Researcher: The target is the BON domain protein from Anatilimnocola aggregata.

Target sequence: MKSSAPMRTMVNEADAELAHQVKRSLNTNRSGFQRIDVQVDAGAVRLTGLVRSYFLRQVAVSITKQVSGVRQVLDELAVDCNEGAHCTH

Starting nanobody: QVKLQQSGGGLVQPGGSLRLSCAASESISGINYMGWYRQAPGNQRELVATIGSGGGTDYADSVKGRFTISRDNAKNTVYLQMNNLEPGDTAVYYCNLLKITRSARVDDYWGQGTQVTVSS

Predicted starting complex, target first:
């Protein structure tokens, strides 16, 4: 019984629900977060993808940290500044 | 690539009812959530209701008791039954699918939007 291979293709139910809640929160607040990819592993939320400013990156991270059950946020967002003027930071 | 095709909507008097439908272009396996957001002019987009592949539902406080979300997995379709409509329900309604991959990444899909107008 103990020699079964791990079911590595099955997502943890708690991580799936957390991913759901994070993505809902991002989708509710701003349409500019549609290009953010969310992945969860053991309560750590990885944010990848694209936002239009350093301010929006900070907002997305803040929203994610506020979701119940998030233990850690791994901010791997890229900033793509349309028109460039607001990306001096 | 999943496409979401919305139908329903339109103009209705206060107190009236509408039913929105959203059909996915293919069957959705695995953990997923379908639902509805709405956005009125000048407002942020807000969650209306969601239903998970396991049947669990969640509603915004403003629609509880008036709206019912359901899904027919055989038809890959989610429905929103909207009763006792109020002028404040006027908005564009967007269908949403969140598909959770085996690596717990979220694939996010949106319908084209449908207008609901509640006018006295």
């Amino acid at each position: 019984m103990k020699s079964s291979a791990p079911m590595r293709t099955m997502v943890n139910e708690a991580d799936a629900e957390l991913a759901h809640q994070v993505k809902r929160s991002l989708n509710t607040n701003r349409s500019g977060f549609q290009r953010i990819d969310v992945q969860v592993d053991a309560g750590a939320v990885r944010l990848t993808g694209l936002v239009r400013s350093y301010f929006l990156r900070q907002v997305a991270v803040s929203i994610t940290k506020q979701v119940s059950g998030v233990r850690q946020v791994l901010d791997e967002l890229a900033v793509d500044c349309n028109e460039g003027a607001h990306c001096t930071h | 690539q999943v496409k979401l095709q919305q139908s329903g909507g339109g103009l209705v008097q206060p107190g009236g009812s509408l039913r929105l439908s959203c059909a996915a272009s293919e069957s959705i396996s695995g953990i997923n959530y379908m639902g509805w957001y709405r956005q009125a002019p000048g407002n942020q987009r807000e969650l209306v209701a969601t239903i998970g592949s396991g049947g669990g539902t969640d509603y915004a406080d403003s629609v509880k008791g008036r709206f019912t979300i359901s899904r027919d997995n055989a038809k890959n379709t989610v429905y929103l039954q909207m009763n006792n409509l109020e002028p404040g329900d006027t908005a564009v309604y967007y269908c949403n699918l969140l598909k959770i991959t085996r690596s717990a990444r979220v694939d996010d899909y949106w319908g084209q939007g449908t207008q609901v107008t509640v006018s006295s």

All structures here are modelled, so every effect on binding is a prediction rather than a measurement.

Researcher: Numbering each chain sequentially, what do p.Leu98Tyr and p.Val106Ile do in the nanobody's CDR3?

Modeller: They are predicted to impair binding severely. Leu98 lay against target Lys23, while Val106 touched target Ala19, Lys23 and Val38, pairing backbones with Val38. The variant has no reliable placement. Crowding is plausible, but neither mutation can be blamed individually.

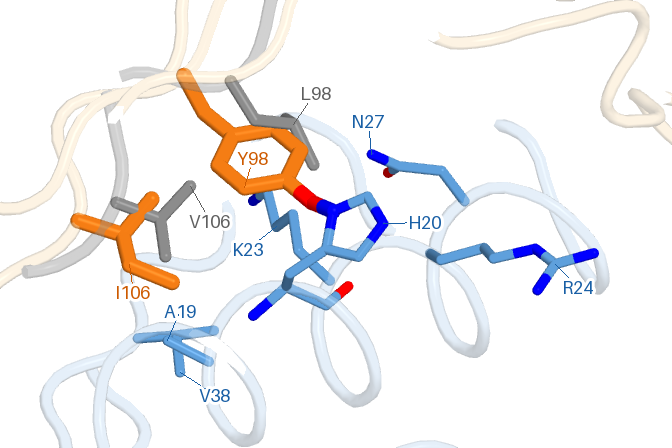
Binder p.Leu98Tyr and p.Val106Ile near target Lys23 and Val38, with old side chains gray, new ones orange and target residues blue. Only one of the repeated predictions is pictured each time, with dashes for its possible hydrogen bonds; the text goes by what most predictions agree on, which may be fewer bonds.

Researcher: What about p.Ala104Val, also in CDR3?

Modeller: It is predicted to improve binding and becomes the reference. Valine keeps alanine's contact and backbone hydrogen bonding with target Val40, and also reaches target Asp15. Its branched side chain probably fills space that alanine left empty.

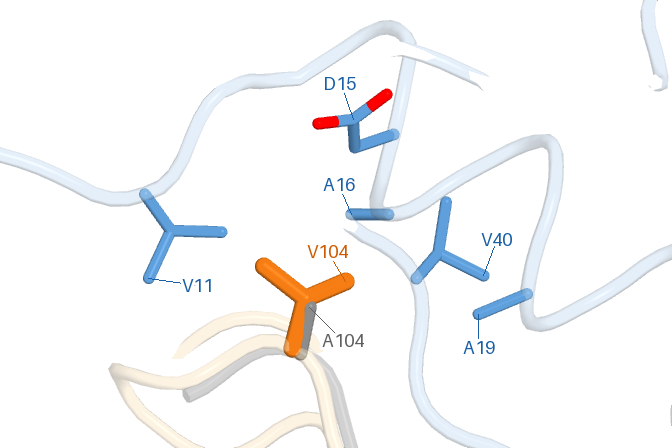
Binder p.Ala104Val near target Asp15 and Val40.

Researcher: And p.Tyr33Phe in CDR1?

Modeller: This is predicted to impair binding, so Tyr33 stays. The ring still rests against target His20, but without the hydroxyl, the hydrogen bond to target Glu17 disappears. That bond appears to matter.

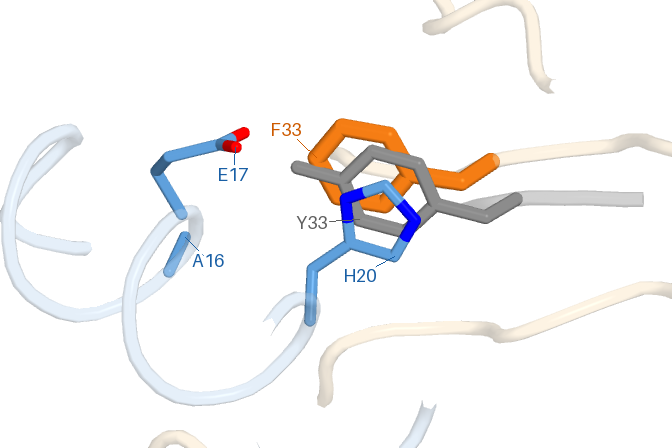
Binder p.Tyr33Phe near target Glu17 and His20.

Researcher: How does p.Tyr33Gln fare with p.Ser103Gln in CDR3?

Modeller: The pair is predicted to impair binding greatly. Tyr33 engaged target Glu17 and His20, and Ser103 made a backbone hydrogen bond to target Gln39. No dependable complex emerges, and this trial cannot separate the two effects.

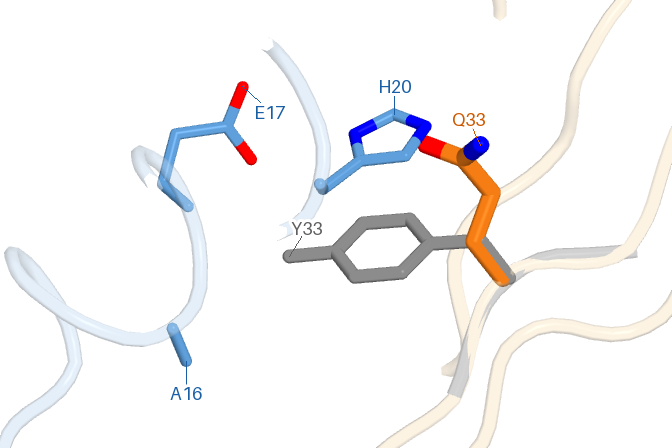
Binder p.Tyr33Gln, laid onto the earlier pose, near target Glu17 and His20.

Researcher: What happens with p.Leu98Met?

Modeller: Binding is predicted to improve, making this the reference. Leucine touched only Lys23 on the target helix, whereas methionine spans His20, Lys23 and Arg24. Binder Thr50 also meets target His20 now. A flexible nonpolar chain may fit better between these long side chains.

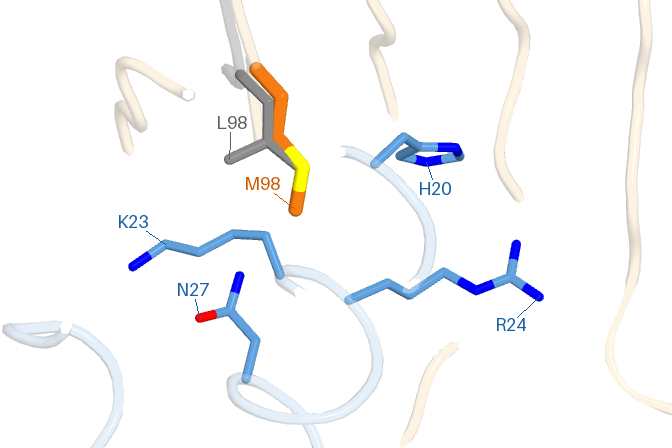
Binder p.Leu98Met near target His20, Lys23 and Arg24.

Researcher: And p.Thr50Gln in CDR2?

Modeller: Predicted binding is essentially unchanged, so Thr50 stays. Glutamine keeps the contact with target His20 and adds hydrogen bonds to His20 and Arg24. However, binder Ile31 loses target Ala16, and hydrogen bonds vanish from binder Tyr33 to target Glu17 and from binder Gln44 to the target's Asn29 backbone. Gains and losses may cancel.

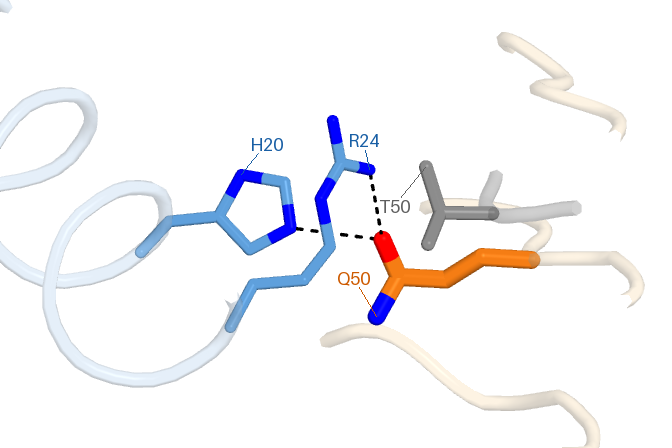
Binder p.Thr50Gln near target His20 and Arg24.

Researcher: What of p.Arg105Lys with p.Asp108Gln, both in CDR3?

Modeller: Together they are predicted to improve binding, and both join the reference. Lys105 keeps arginine's contact with target Gln39 and adds Asp37. Gln108 gives up aspartate's salt bridge to target Lys23, but still touches it and hydrogen-bonds to target Asn27. Binder Tyr33 gains packing against target Glu17, and binder Tyr37 a hydrogen bond to target Asn27. Neither mutation can take sole credit, though that salt bridge seems dispensable here.

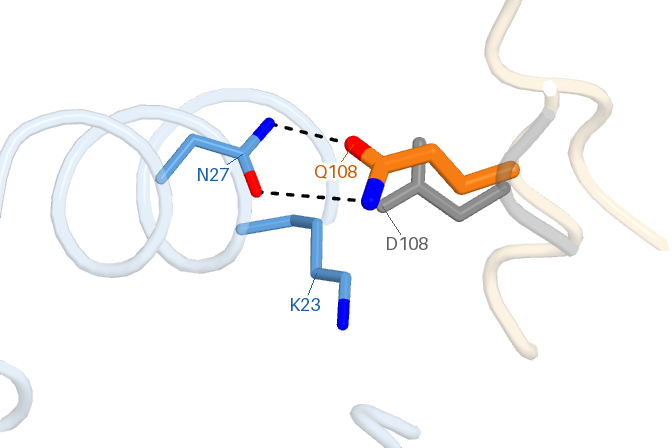
Binder p.Asp108Gln near target Lys23 and Asn27.

Researcher: How about p.Val104Ile?

Modeller: It makes no appreciable difference to predicted binding, and Val104 remains. Isoleucine makes the same contacts with target Asp15 and Val40, while binder Lys105 loses target Asp37. The extra carbon apparently finds nothing useful.

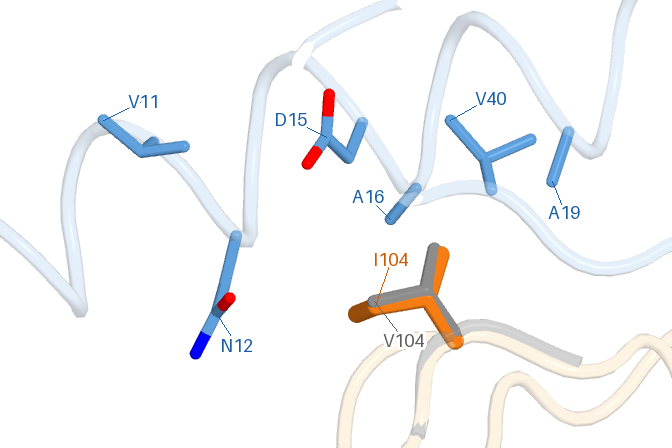
Binder p.Val104Ile near target Asp15 and Val40.

Researcher: What do p.Ile31Arg and p.Tyr33Ser do in CDR1?

Modeller: They are predicted to impair binding sharply, leaving the reference as it is. Ile31 covered target Val11, Glu13 and Ala16, and Tyr33 engaged target Glu17 and His20. The variant cannot be positioned with confidence. Adding charge at a largely nonpolar contact, removing the ring, or both could be responsible.

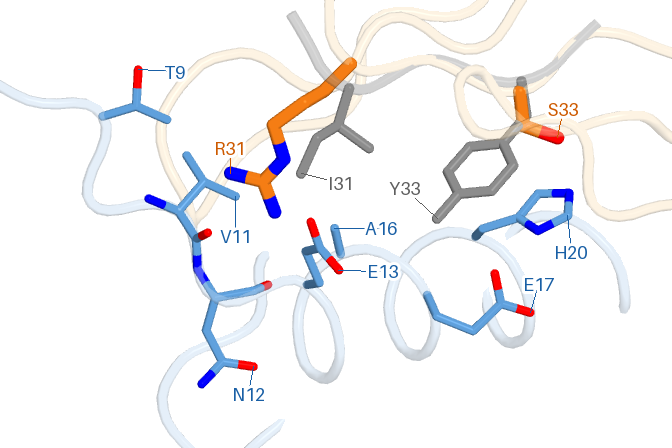
Binder p.Ile31Arg and p.Tyr33Ser, laid onto the earlier pose, near target Val11, Ala16, Glu17 and His20.

Researcher: And p.Tyr33Leu?

Modeller: This is predicted to impair binding heavily and is dropped. Tyrosine hydrogen-bonded to both the side chain and backbone of target Glu17 and leaned on His20. With leucine, the binding mode is uncertain, suggesting that nonpolar bulk cannot replace the ring and hydroxyl.

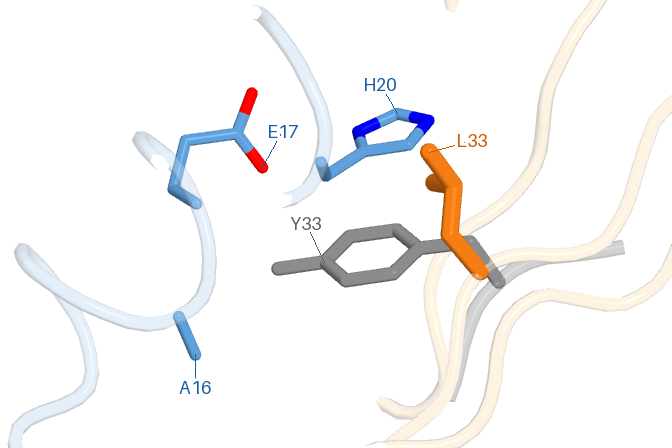
Binder p.Tyr33Leu, laid onto the earlier pose, near target Glu17 and His20.

Researcher: What about p.Tyr33Trp with p.Ile100Phe in CDR3?

Modeller: Binding is predicted to be greatly impaired, so neither is kept. Trp33 touches target Ala16, Glu17 and His20, but trades the Glu17 hydrogen bonds for bonding to His20. Phe100 extends isoleucine's contact with target Ala16 to Asp15 and Ala19. Binder Lys105 gains a salt bridge with target Asp37, yet binder Val104 and Val106 lose packing against target Asp15 and Val38, respectively. The larger rings may displace CDR3, though their separate roles are unknown.

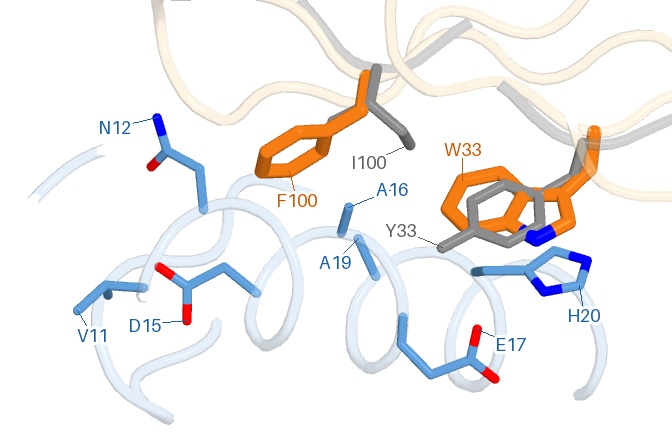
Binder p.Tyr33Trp and p.Ile100Phe near target Asp15, Ala16, Glu17 and His20.

Researcher: How does p.Asp58Tyr in CDR2 fare?

Modeller: It is predicted to impair binding drastically, so Asp58 stays. Aspartate formed a salt bridge with target Arg24, and the variant yields no trustworthy complex. The lost charge is a likely cause, although tyrosine's bulk may contribute.

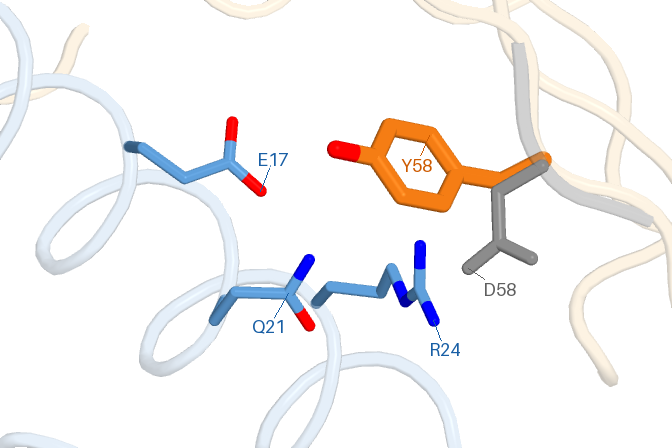
Binder p.Asp58Tyr, laid onto the earlier pose, near target Arg24.

Researcher: And p.Met98Asn?

Modeller: That is predicted to impair binding substantially and is set aside. Methionine lay against target His20 and Lys23, while asparagine only hydrogen-bonds to His20. A short polar group seems a poor exchange for that packing.

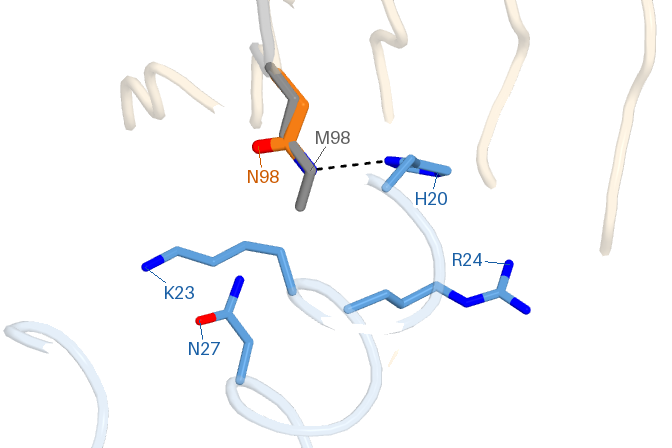
Binder p.Met98Asn near target His20 and Lys23.

Researcher: What does p.Tyr33Gln do alone?

Modeller: Even alone, it is predicted to impair binding severely, and Tyr33 remains. No convincing arrangement replaces tyrosine's contacts with target Glu17 and His20. Glutamine can donate hydrogen bonds, but presumably lacks the ring's reach and flat surface.

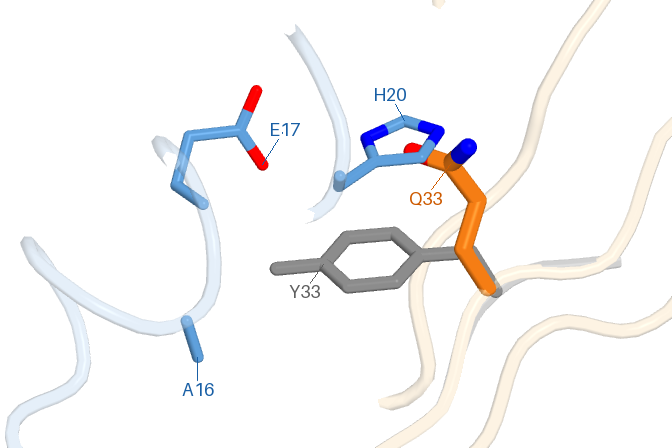
Binder p.Tyr33Gln, laid onto the earlier pose, near target Ala16, Glu17 and His20.

Researcher: What about p.Val106Thr?

Modeller: Binding is predicted to be much impaired, so Val106 stays. Valine sat among target Ala19, Lys23 and Val38. The nanobody now docks differently, with Thr106 hydrogen-bonding to target Tyr54 and the Val79 backbone. Since threonine is similar in shape, the original site probably disfavors its polar hydroxyl.

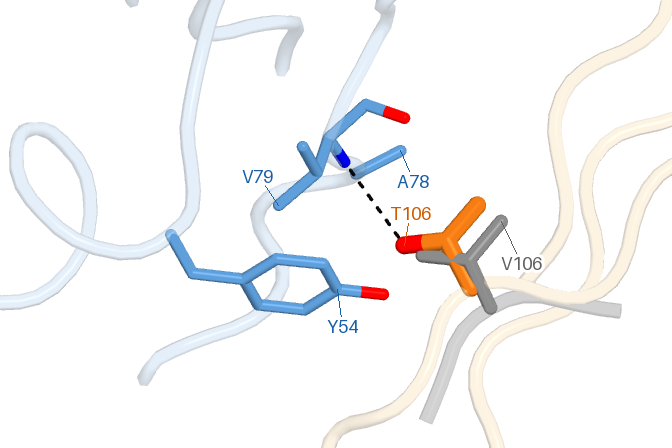
Binder p.Val106Thr, with the old binder laid onto the new pose, near target Tyr54 and Val79.

Researcher: And p.Met98Gln?

Modeller: It is predicted to impair binding strongly and is not kept. Methionine's contacts with target His20 and Lys23 give way to an unresolved binding mode. Glutamine is nearly as long, so nonpolar character seems to matter beyond reach alone.

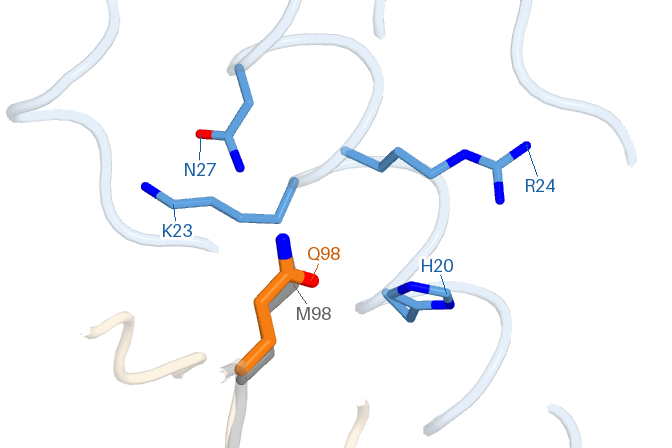
Binder p.Met98Gln, laid onto the earlier pose, near target His20 and Lys23.

Researcher: Which design is best overall?

Modeller: The one carrying p.Leu98Met, p.Ala104Val, p.Arg105Lys and p.Asp108Gln. Its predicted binding is far better than the starting nanobody's, and its interface is modelled confidently.

Final sequence: QVKLQQSGGGLVQPGGSLRLSCAASESISGINYMGWYRQAPGNQRELVATIGSGGGTDYADSVKGRFTISRDNAKNTVYLQMNNLEPGDTAVYYCNLMKITRSVKVDQYWGQGTQVTVSS

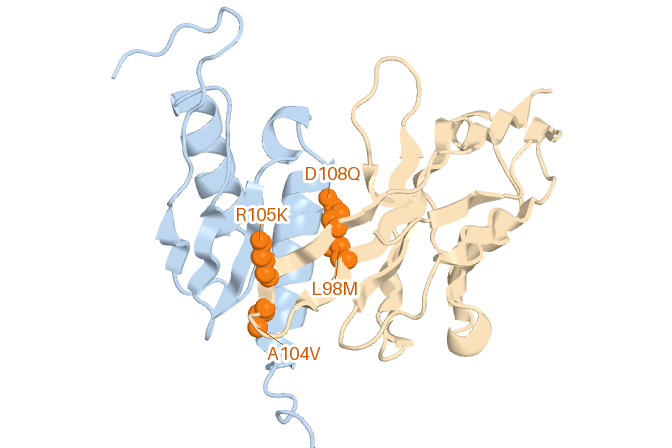
The final complex, with the target pale blue, the binder pale orange and side chains that differ from the start as orange spheres.

Researcher: What does this target want from a binder?

Modeller: The predictions favor gripping the target's helix from Glu13 to Thr28 while CDR3 pairs backbones with its strand at Val38 and Val40. Along the helix, they favor binder Tyr33 against target Glu17 and His20, flexible nonpolar Met98 against target His20 and Lys23, and acidic Asp58 opposite target Arg24. Binder Ile31 and Ile100 cover target Ala16, and framework Tyr37 and Trp110 meet target Asn27, though none is tested alone.

Beside the strand, the predictions favor valine or isoleucine at binder position 104 and valine at 106, with Lys105 and Gln108 supported only as a pair. They argue against replacing Tyr33 or Asp58, putting polar side chains at 98 or 106, and enlarging 33 and 100 together. Extra contacts seem to offer little when existing ones are lost in exchange.